Fitting a nanobody to an avidin family protein

The site on this bacterial avidin family protein poses a problem of mixed chemistry. Its strands carry aromatic and aliphatic side chains interspersed with polar ones, while its loops offer backbone groups, acidic residues and more hydrophobic surface. A binder has to cover the greasy parts without stranding polar groups away from water.

The target sequence: MWVGTWHNQYGSRLTITDESDHRIQGSFRTALGDSAFAGEEAEISGIHQGECITFNFSTSSATGESICSFTGLLREGKLQTLWHVVSDSAVKPPAPGEQAQLMKLPWAHAVLTNADTFTRDS

The starting nanobody (VHH): EVQLLESGGGEVQPGGSLRLSCAASGFTVSTHRVSWYRQAPGKQREWVSYIDKSGDTYYAESVKGRFTISRDNAKNTLYLQMSSLRAEDTAVYYCAKVRSSVKNMLLKDENFVWGQGTLVTVKP

Predicted complex (target, then binder):
Amino acid sequence: MWVGTWHNQYGSRLTITDESDHRIQGSFRTALGDSAFAGEEAEISGIHQGECITFNFSTSSATGESICSFTGLLREGKLQTLWHVVSDSAVKPPAPGEQAQLMKLPWAHAVLTNADTFTRDS
Amino acid sequence: EVQLLESGGGEVQPGGSLRLSCAASGFTVSTHRVSWYRQAPGKQREWVSYIDKSGDTYYAESVKGRFTISRDNAKNTLYLQMSSLRAEDTAVYYCAKVRSSVKNMLLKDENFVWGQGTLVTVKP
Repeated sequence: MWVGTWHNQYGSRLTITDESDHRIQGSFRTALGDSAFAGEEAEISGIHQGECITFNFSTSSATGESICSFTGLLREGKLQTLWHVVSDSAVKPPAPGEQAQLMKLPWAHAVLTNADTFTRDS
Repeated sequence: EVQLLESGGGEVQPGGSLRLSCAASGFTVSTHRVSWYRQAPGKQREWVSYIDKSGDTYYAESVKGRFTISRDNAKNTLYLQMSSLRAEDTAVYYCAKVRSSVKNMLLKDENFVWGQGTLVTVKP
């Protein structure tokens, strides 16, 4: 049901390698080709129950730490999800002669939300 | 400023072919990932194909083997050669580039610079 390769509407790749014991394991590779994330795969983990699924991954970089989470439903061969990214910090651009600072984000600015639809390759 | 202009859309019979063009300015297509997307009436915009800066090409499963992405670096132009067209290929086709300001692995439409689109209609 879940194991295989999927792509979302932007071309990002979700690879699920294990669905045993109501668990999800695999990886996520963003469609970003021109960023620090180009070619990076993040390890995912999660759970499934019936045609419901959730999975998440974390990122760590010079721009801060984040968790990306998905909750989804499989219908008519499409995995429809809502996702959230929560980020703990952002880099404040330095003034001339100053070092860049990593500044904690207040809650109001820490969360992004959108919807991704994944379709199965093969 | 970054601009993308699609052309080459039109009406075609099932099984026919079309070549779409995307003229780019404000950046170099040979050094960036540039992508084709499409949106059918009443549907979510979906990824079709991209070519990365190394020249490797990738395709959505629904178009694999029928569509070919390429670029002409001298003209700074991206192409989509479409063949064996079907009614479900009817859509507005867009080319797009990810904005350099993106800071997350997850994407939203606002993270892209989009062209105006070109309509492809495959007659029933």

All structures and binding outcomes here were computed, not measured. Residues are numbered sequentially along each chain, not by an antibody scheme.

At the start, the binder's CDR3 placed M105 and L106 against hydrophobic residues on the target's strands. Binder Y37, W47, L107, D109 and F112 gathered around target Y10, and CDR1 met the target loop from A31 to D34. Each candidate was made from, and compared with, the best design so far, called the parent sequence.

Binding-wise, the Y50W variant was predicted to be much improved. In CDR2, tyrosine had only grazed target G11, whereas tryptophan lay against both G11 and A31. The larger ring presumably filled a gap, although binder L107 lost contact with target L32. This became the parent sequence.

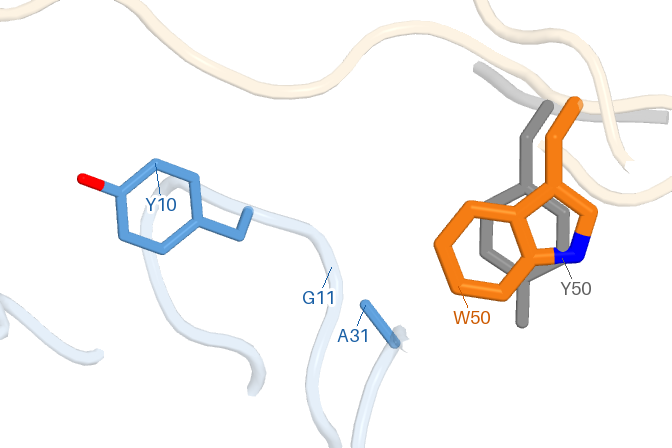
Y50W beside target Y10, G11 and A31, with the old side chain gray, the new one orange and target residues blue. Throughout, dashed lines are the polar contacts of just the one model drawn; the text goes by what most predictions agree on, which may be fewer bonds.

Per the model, binding after L107P moved upward, and the mutation was kept. This CDR3 leucine had touched target Y10 and A31; proline touched Y10 and L32. Binder V102 and F112 gained contacts with target S35 and L32, respectively, while K108 lost target N114. Proline's restricted backbone may have held the loop in a better-fitting shape.

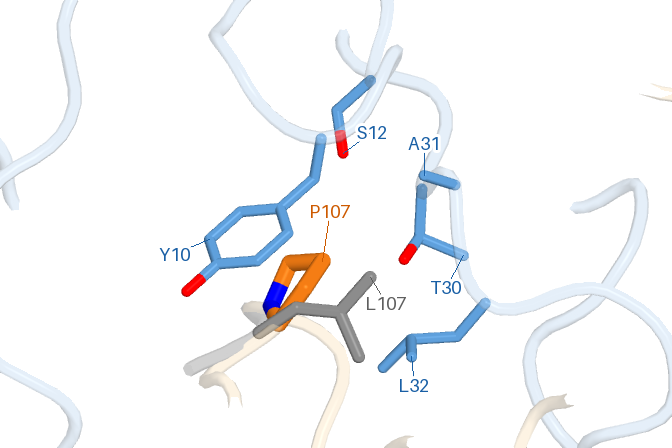
L107P beside target Y10, A31 and L32.

The N104W + M105Y + P107M variant was expected to lose much of its affinity and was set aside. Binder residue 104 moved from target V85 to T59 and took over the backbone hydrogen bond to T30. Y105 kept target F57 but gave up methionine's reach to F28, F37 and A42, while M107 added A31 and a backbone hydrogen bond to N114. The loop appeared to have reseated, though no single mutation could be blamed.

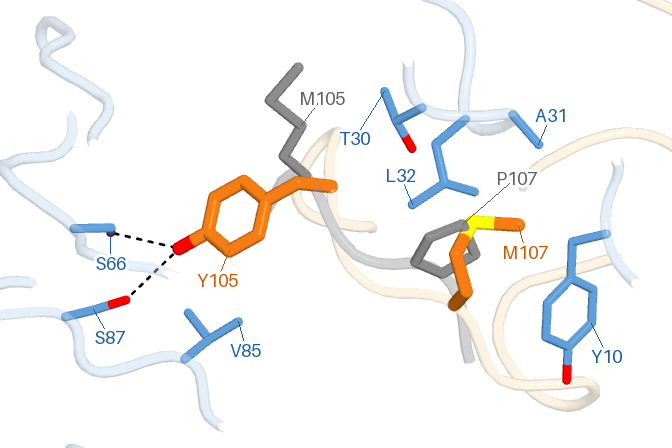
M105Y + P107M among target Y10, T30, L32, S66 and V85.

K108I was predicted to impair binding severely. The CDR3 lysine had rested against target W83, and the candidate could not be placed reliably. A shorter, branched, uncharged side chain may be a poor substitute for a flexible cation beside an aromatic ring.

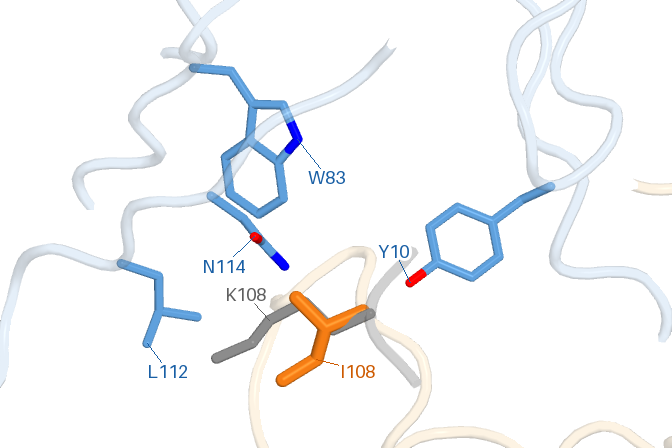
K108I overlaid on the parent pose, near target W83, L112 and N114.

For N104D + K108L + D109I, predicted binding was greatly impaired, with no trustworthy pose. In the parent sequence, N104 touched target V85, K108 touched W83, and D109 hydrogen-bonded to Y10 through both backbone and side chain. Isoleucine cannot make that side-chain bond, but any of these CDR3 mutations could have mattered.

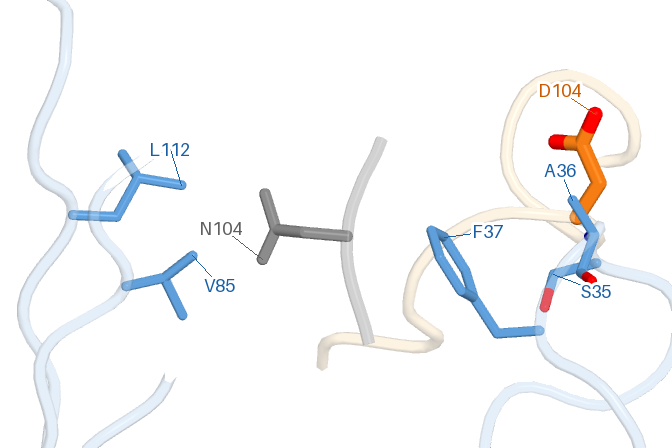
N104D overlaid on the parent pose, near target F37, V85 and L112.

After N111I, modelled binding moved sharply downward. The CDR3 asparagine had touched target L32, which might seem a natural partner for isoleucine, yet no dependable complex emerged. That contact does not explain the loss; perhaps a polar residue here supports the loop's shape.

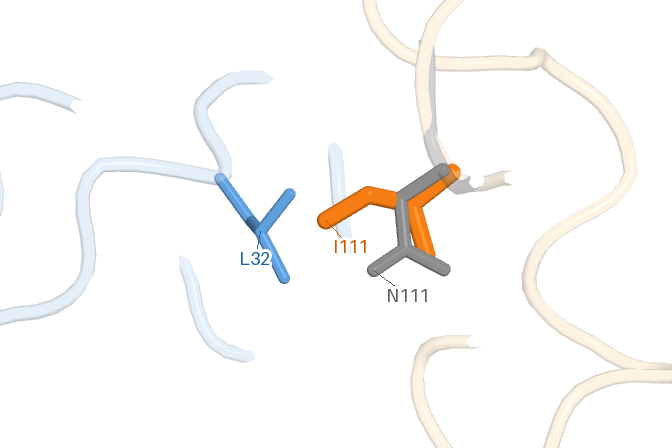
N111I overlaid on the parent pose, beside target L32.

The W50Y + M105I + P107L variant was predicted to lose affinity heavily, and its placement was uncertain. It reversed both retained mutations and put a branched residue where methionine had extended among target F28, F37 and F57. Their separate costs could not be read from this candidate.

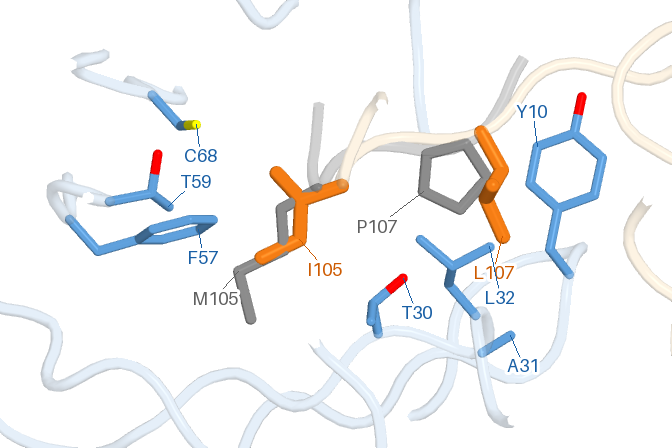
M105I + P107L among target Y10, T30, L32, F57 and T59.

N104Y + K108R + N111D was predicted to improve binding, and this candidate became the parent sequence. Binder Y104 and R108 kept their respective contacts with target V85 and W83, and both now reached target L112. D111 stayed against target L32. Covering more hydrophobic surface is a plausible explanation, but the credit belongs to the set.

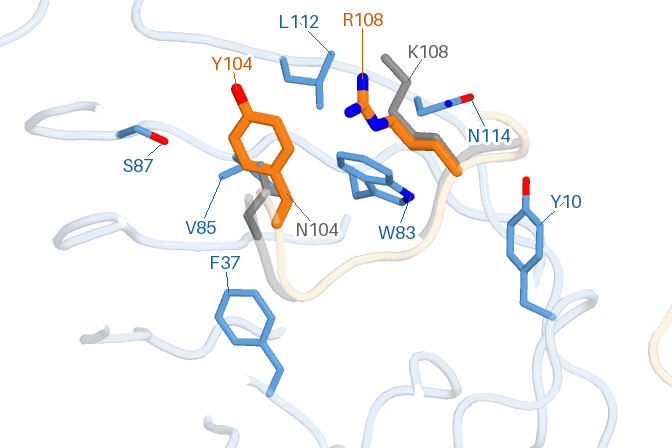
N104Y + K108R beside target W83, V85 and L112.

In computed binding, the R33K + D111L + F112H variant was badly impaired, and it had no reliable pose. In CDR1, R33 had hydrogen-bonded to the backbone of target A31; in CDR3, D111 had touched target L32, and F112 both Y10 and L32. Disturbing several partners of one target loop may have been too much.

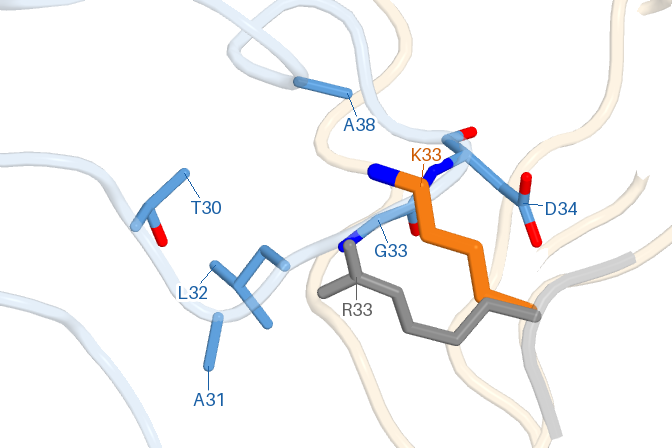
R33K overlaid on the parent pose, near target A31, G33 and D34.

Per the model, binding after V98P + Y104R + M105W moved downward. Binder P98 kept valine's contact with target L32, and W105 kept methionine's partners while adding target E40 and E41. R104, however, left target V85 and only brushed L112, and binder H32 and E61 also lost contacts. Extra bulk at 105 was evidently not enough to carry this combination.

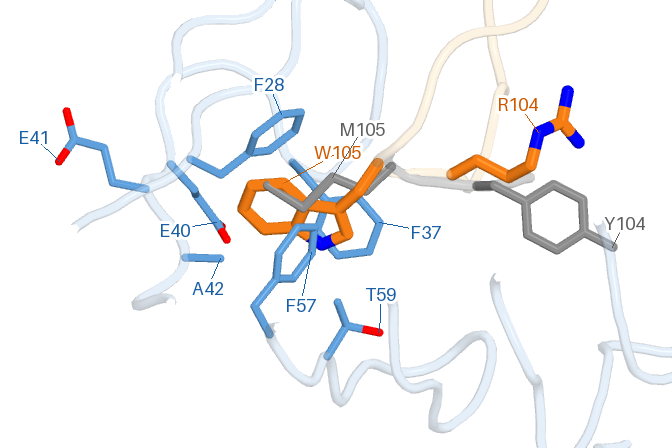
M105W + Y104R among target F28, F37, E40, E41 and F57.

The Y104F variant was expected to keep about the affinity of the parent sequence, which stayed in place. Phenylalanine covered target V85 and L112 as tyrosine had, suggesting that the hydroxyl contributed little.

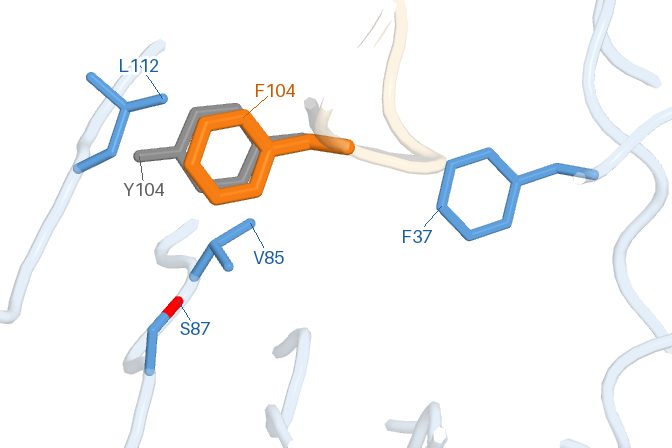
Y104F beside target V85, S87 and L112.

M105F + L106E + D111F was expected to weaken binding greatly. Binder F105 retained methionine's partners, and F111 added target L112 to L32. E106 hydrogen-bonded to target N8 and S12 but lost leucine's contacts with F57, C68 and V85, and sat close to target D116. Burying one carboxylate near another is a likely cost, though it was not tested alone.

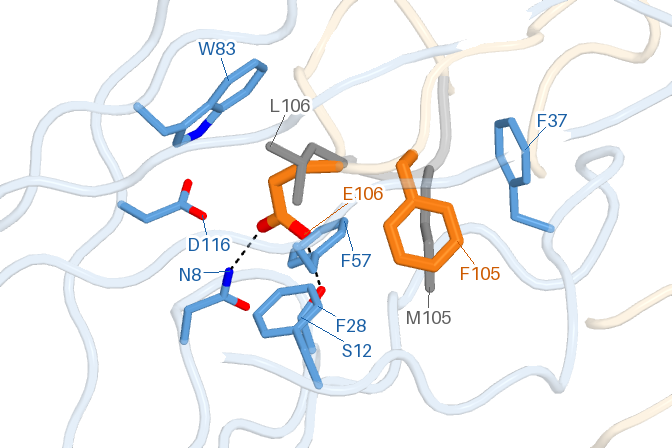
M105F + L106E among target N8, S12, F28, F57, W83 and D116.

Binding-wise, the L106Y variant was predicted to be strongly impaired. Tyrosine hydrogen-bonded to target N8 and D116 but gave up F57 and V85, and framework Q44 and W47 lost contact with target T117 and H7, respectively. As with glutamate, new hydrogen bonds apparently could not replace leucine's hydrophobic fit.

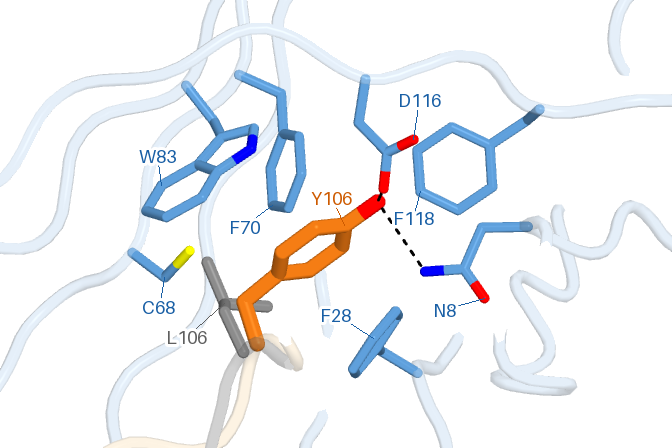
L106Y among target N8, F28, F70, W83 and D116.

After H32K, modelled binding moved neither clearly up nor down, and histidine was retained. Either CDR1 side chain rested against target D34. Lysine formed no salt bridge there, so its charge seems to have brought little.

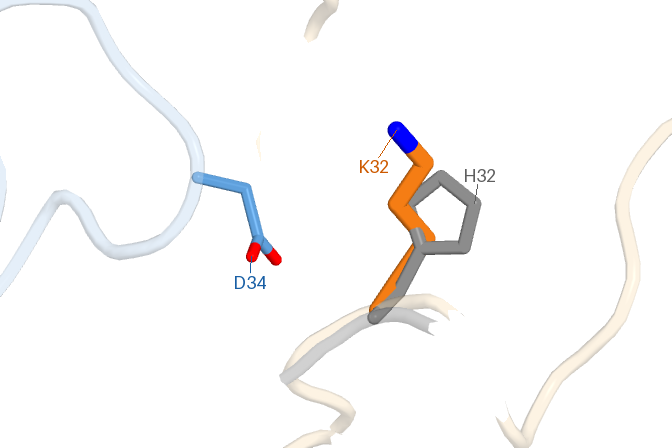
H32K beside target D34.

The W50Y variant was predicted to lose affinity. Tyrosine again merely skimmed target G11 and lacked tryptophan's contact with A31, supporting the idea that the larger ring spans this surface better.

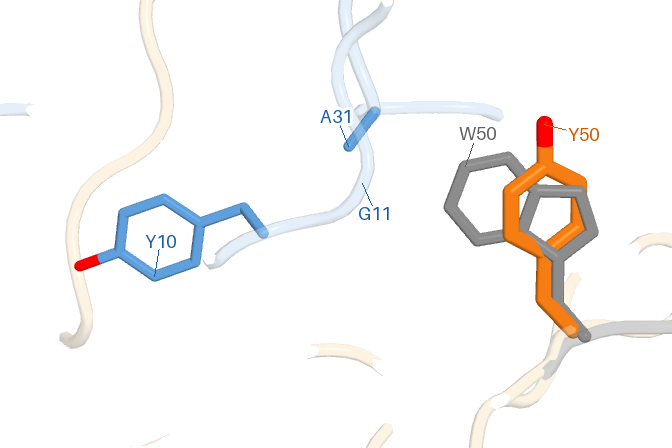
W50Y beside target Y10, G11 and A31.

D111S was computed to impair binding. Serine scarcely reached target L32, where aspartate had packed, and binder Q44, W47 and M105 lost contacts with target T117, H7 and F28, respectively. Taken with N111I, this suggests that the position needs both polarity and sufficient length.

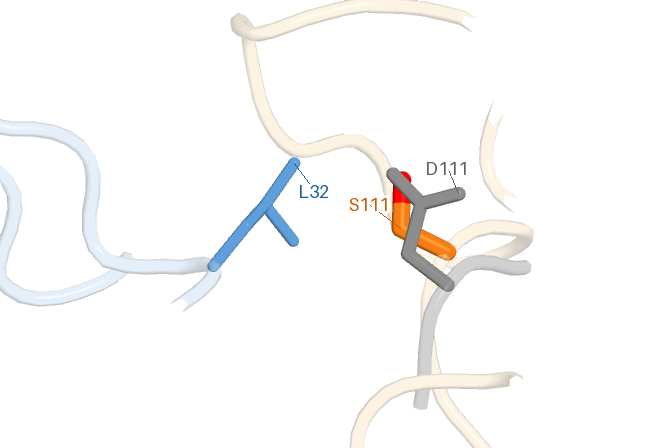
D111S beside target L32.

With P107L, predicted binding was severely impaired. Leucine kept target Y10 but traded L32 for A31, while binder V102 lost target S35 and F37, and Y104 lost V85. These losses along CDR3 fit the idea that proline organizes its neighbours.

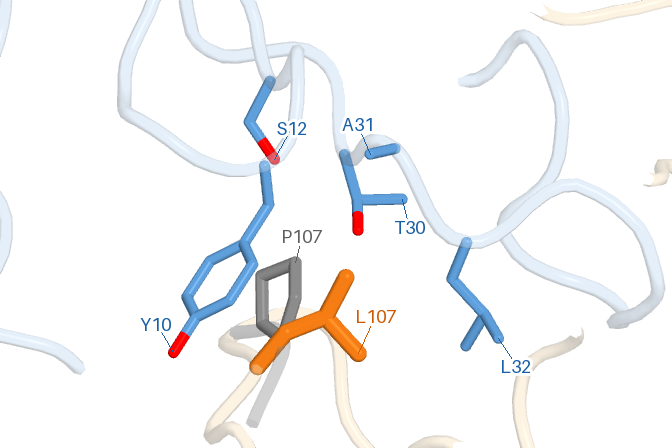
P107L beside target Y10, A31 and L32.

The best design in the series carried Y50W + N104Y + L107P + K108R + N111D. It had a confidently modelled interface and was predicted to bind far better than the start.

Its sequence: EVQLLESGGGEVQPGGSLRLSCAASGFTVSTHRVSWYRQAPGKQREWVSWIDKSGDTYYAESVKGRFTISRDNAKNTLYLQMSSLRAEDTAVYYCAKVRSSVKYMLPRDEDFVWGQGTLVTVKP

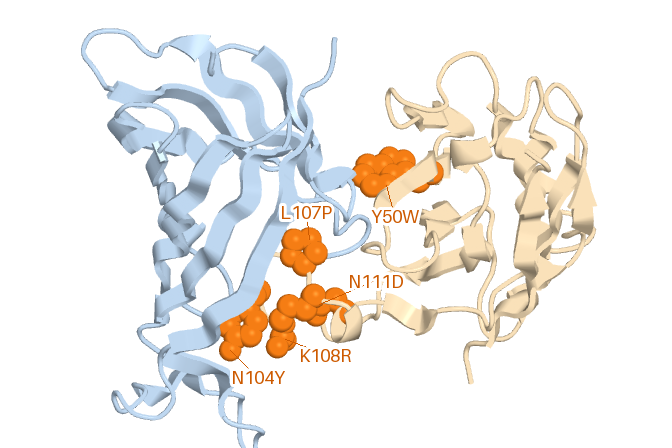
The whole final complex, with the target pale blue, the binder pale orange and side chains that differ from the start as orange spheres.

Against this target, the predictions favor a CDR3 that seats flexible, hydrophobic M105 among target F28, F37 and F57, and aliphatic L106 against target F70, W83 and V85, followed by proline at 107. They favor tryptophan at binder position 50, over target G11 and A31. An aromatic ring at 104 and a long basic residue at 108 suit the surface around target L112, with aspartate or asparagine at 111 beside target L32. The favored designs also keep hydrogen bonds from binder Y37 and D109 to target Y10, and from R33 to target A31, though these were never tested singly. The predictions argue against charged or bulky polar residues at binder position 106, leucine at 107, isoleucine at 108, and hydrophobic or very short side chains at 111.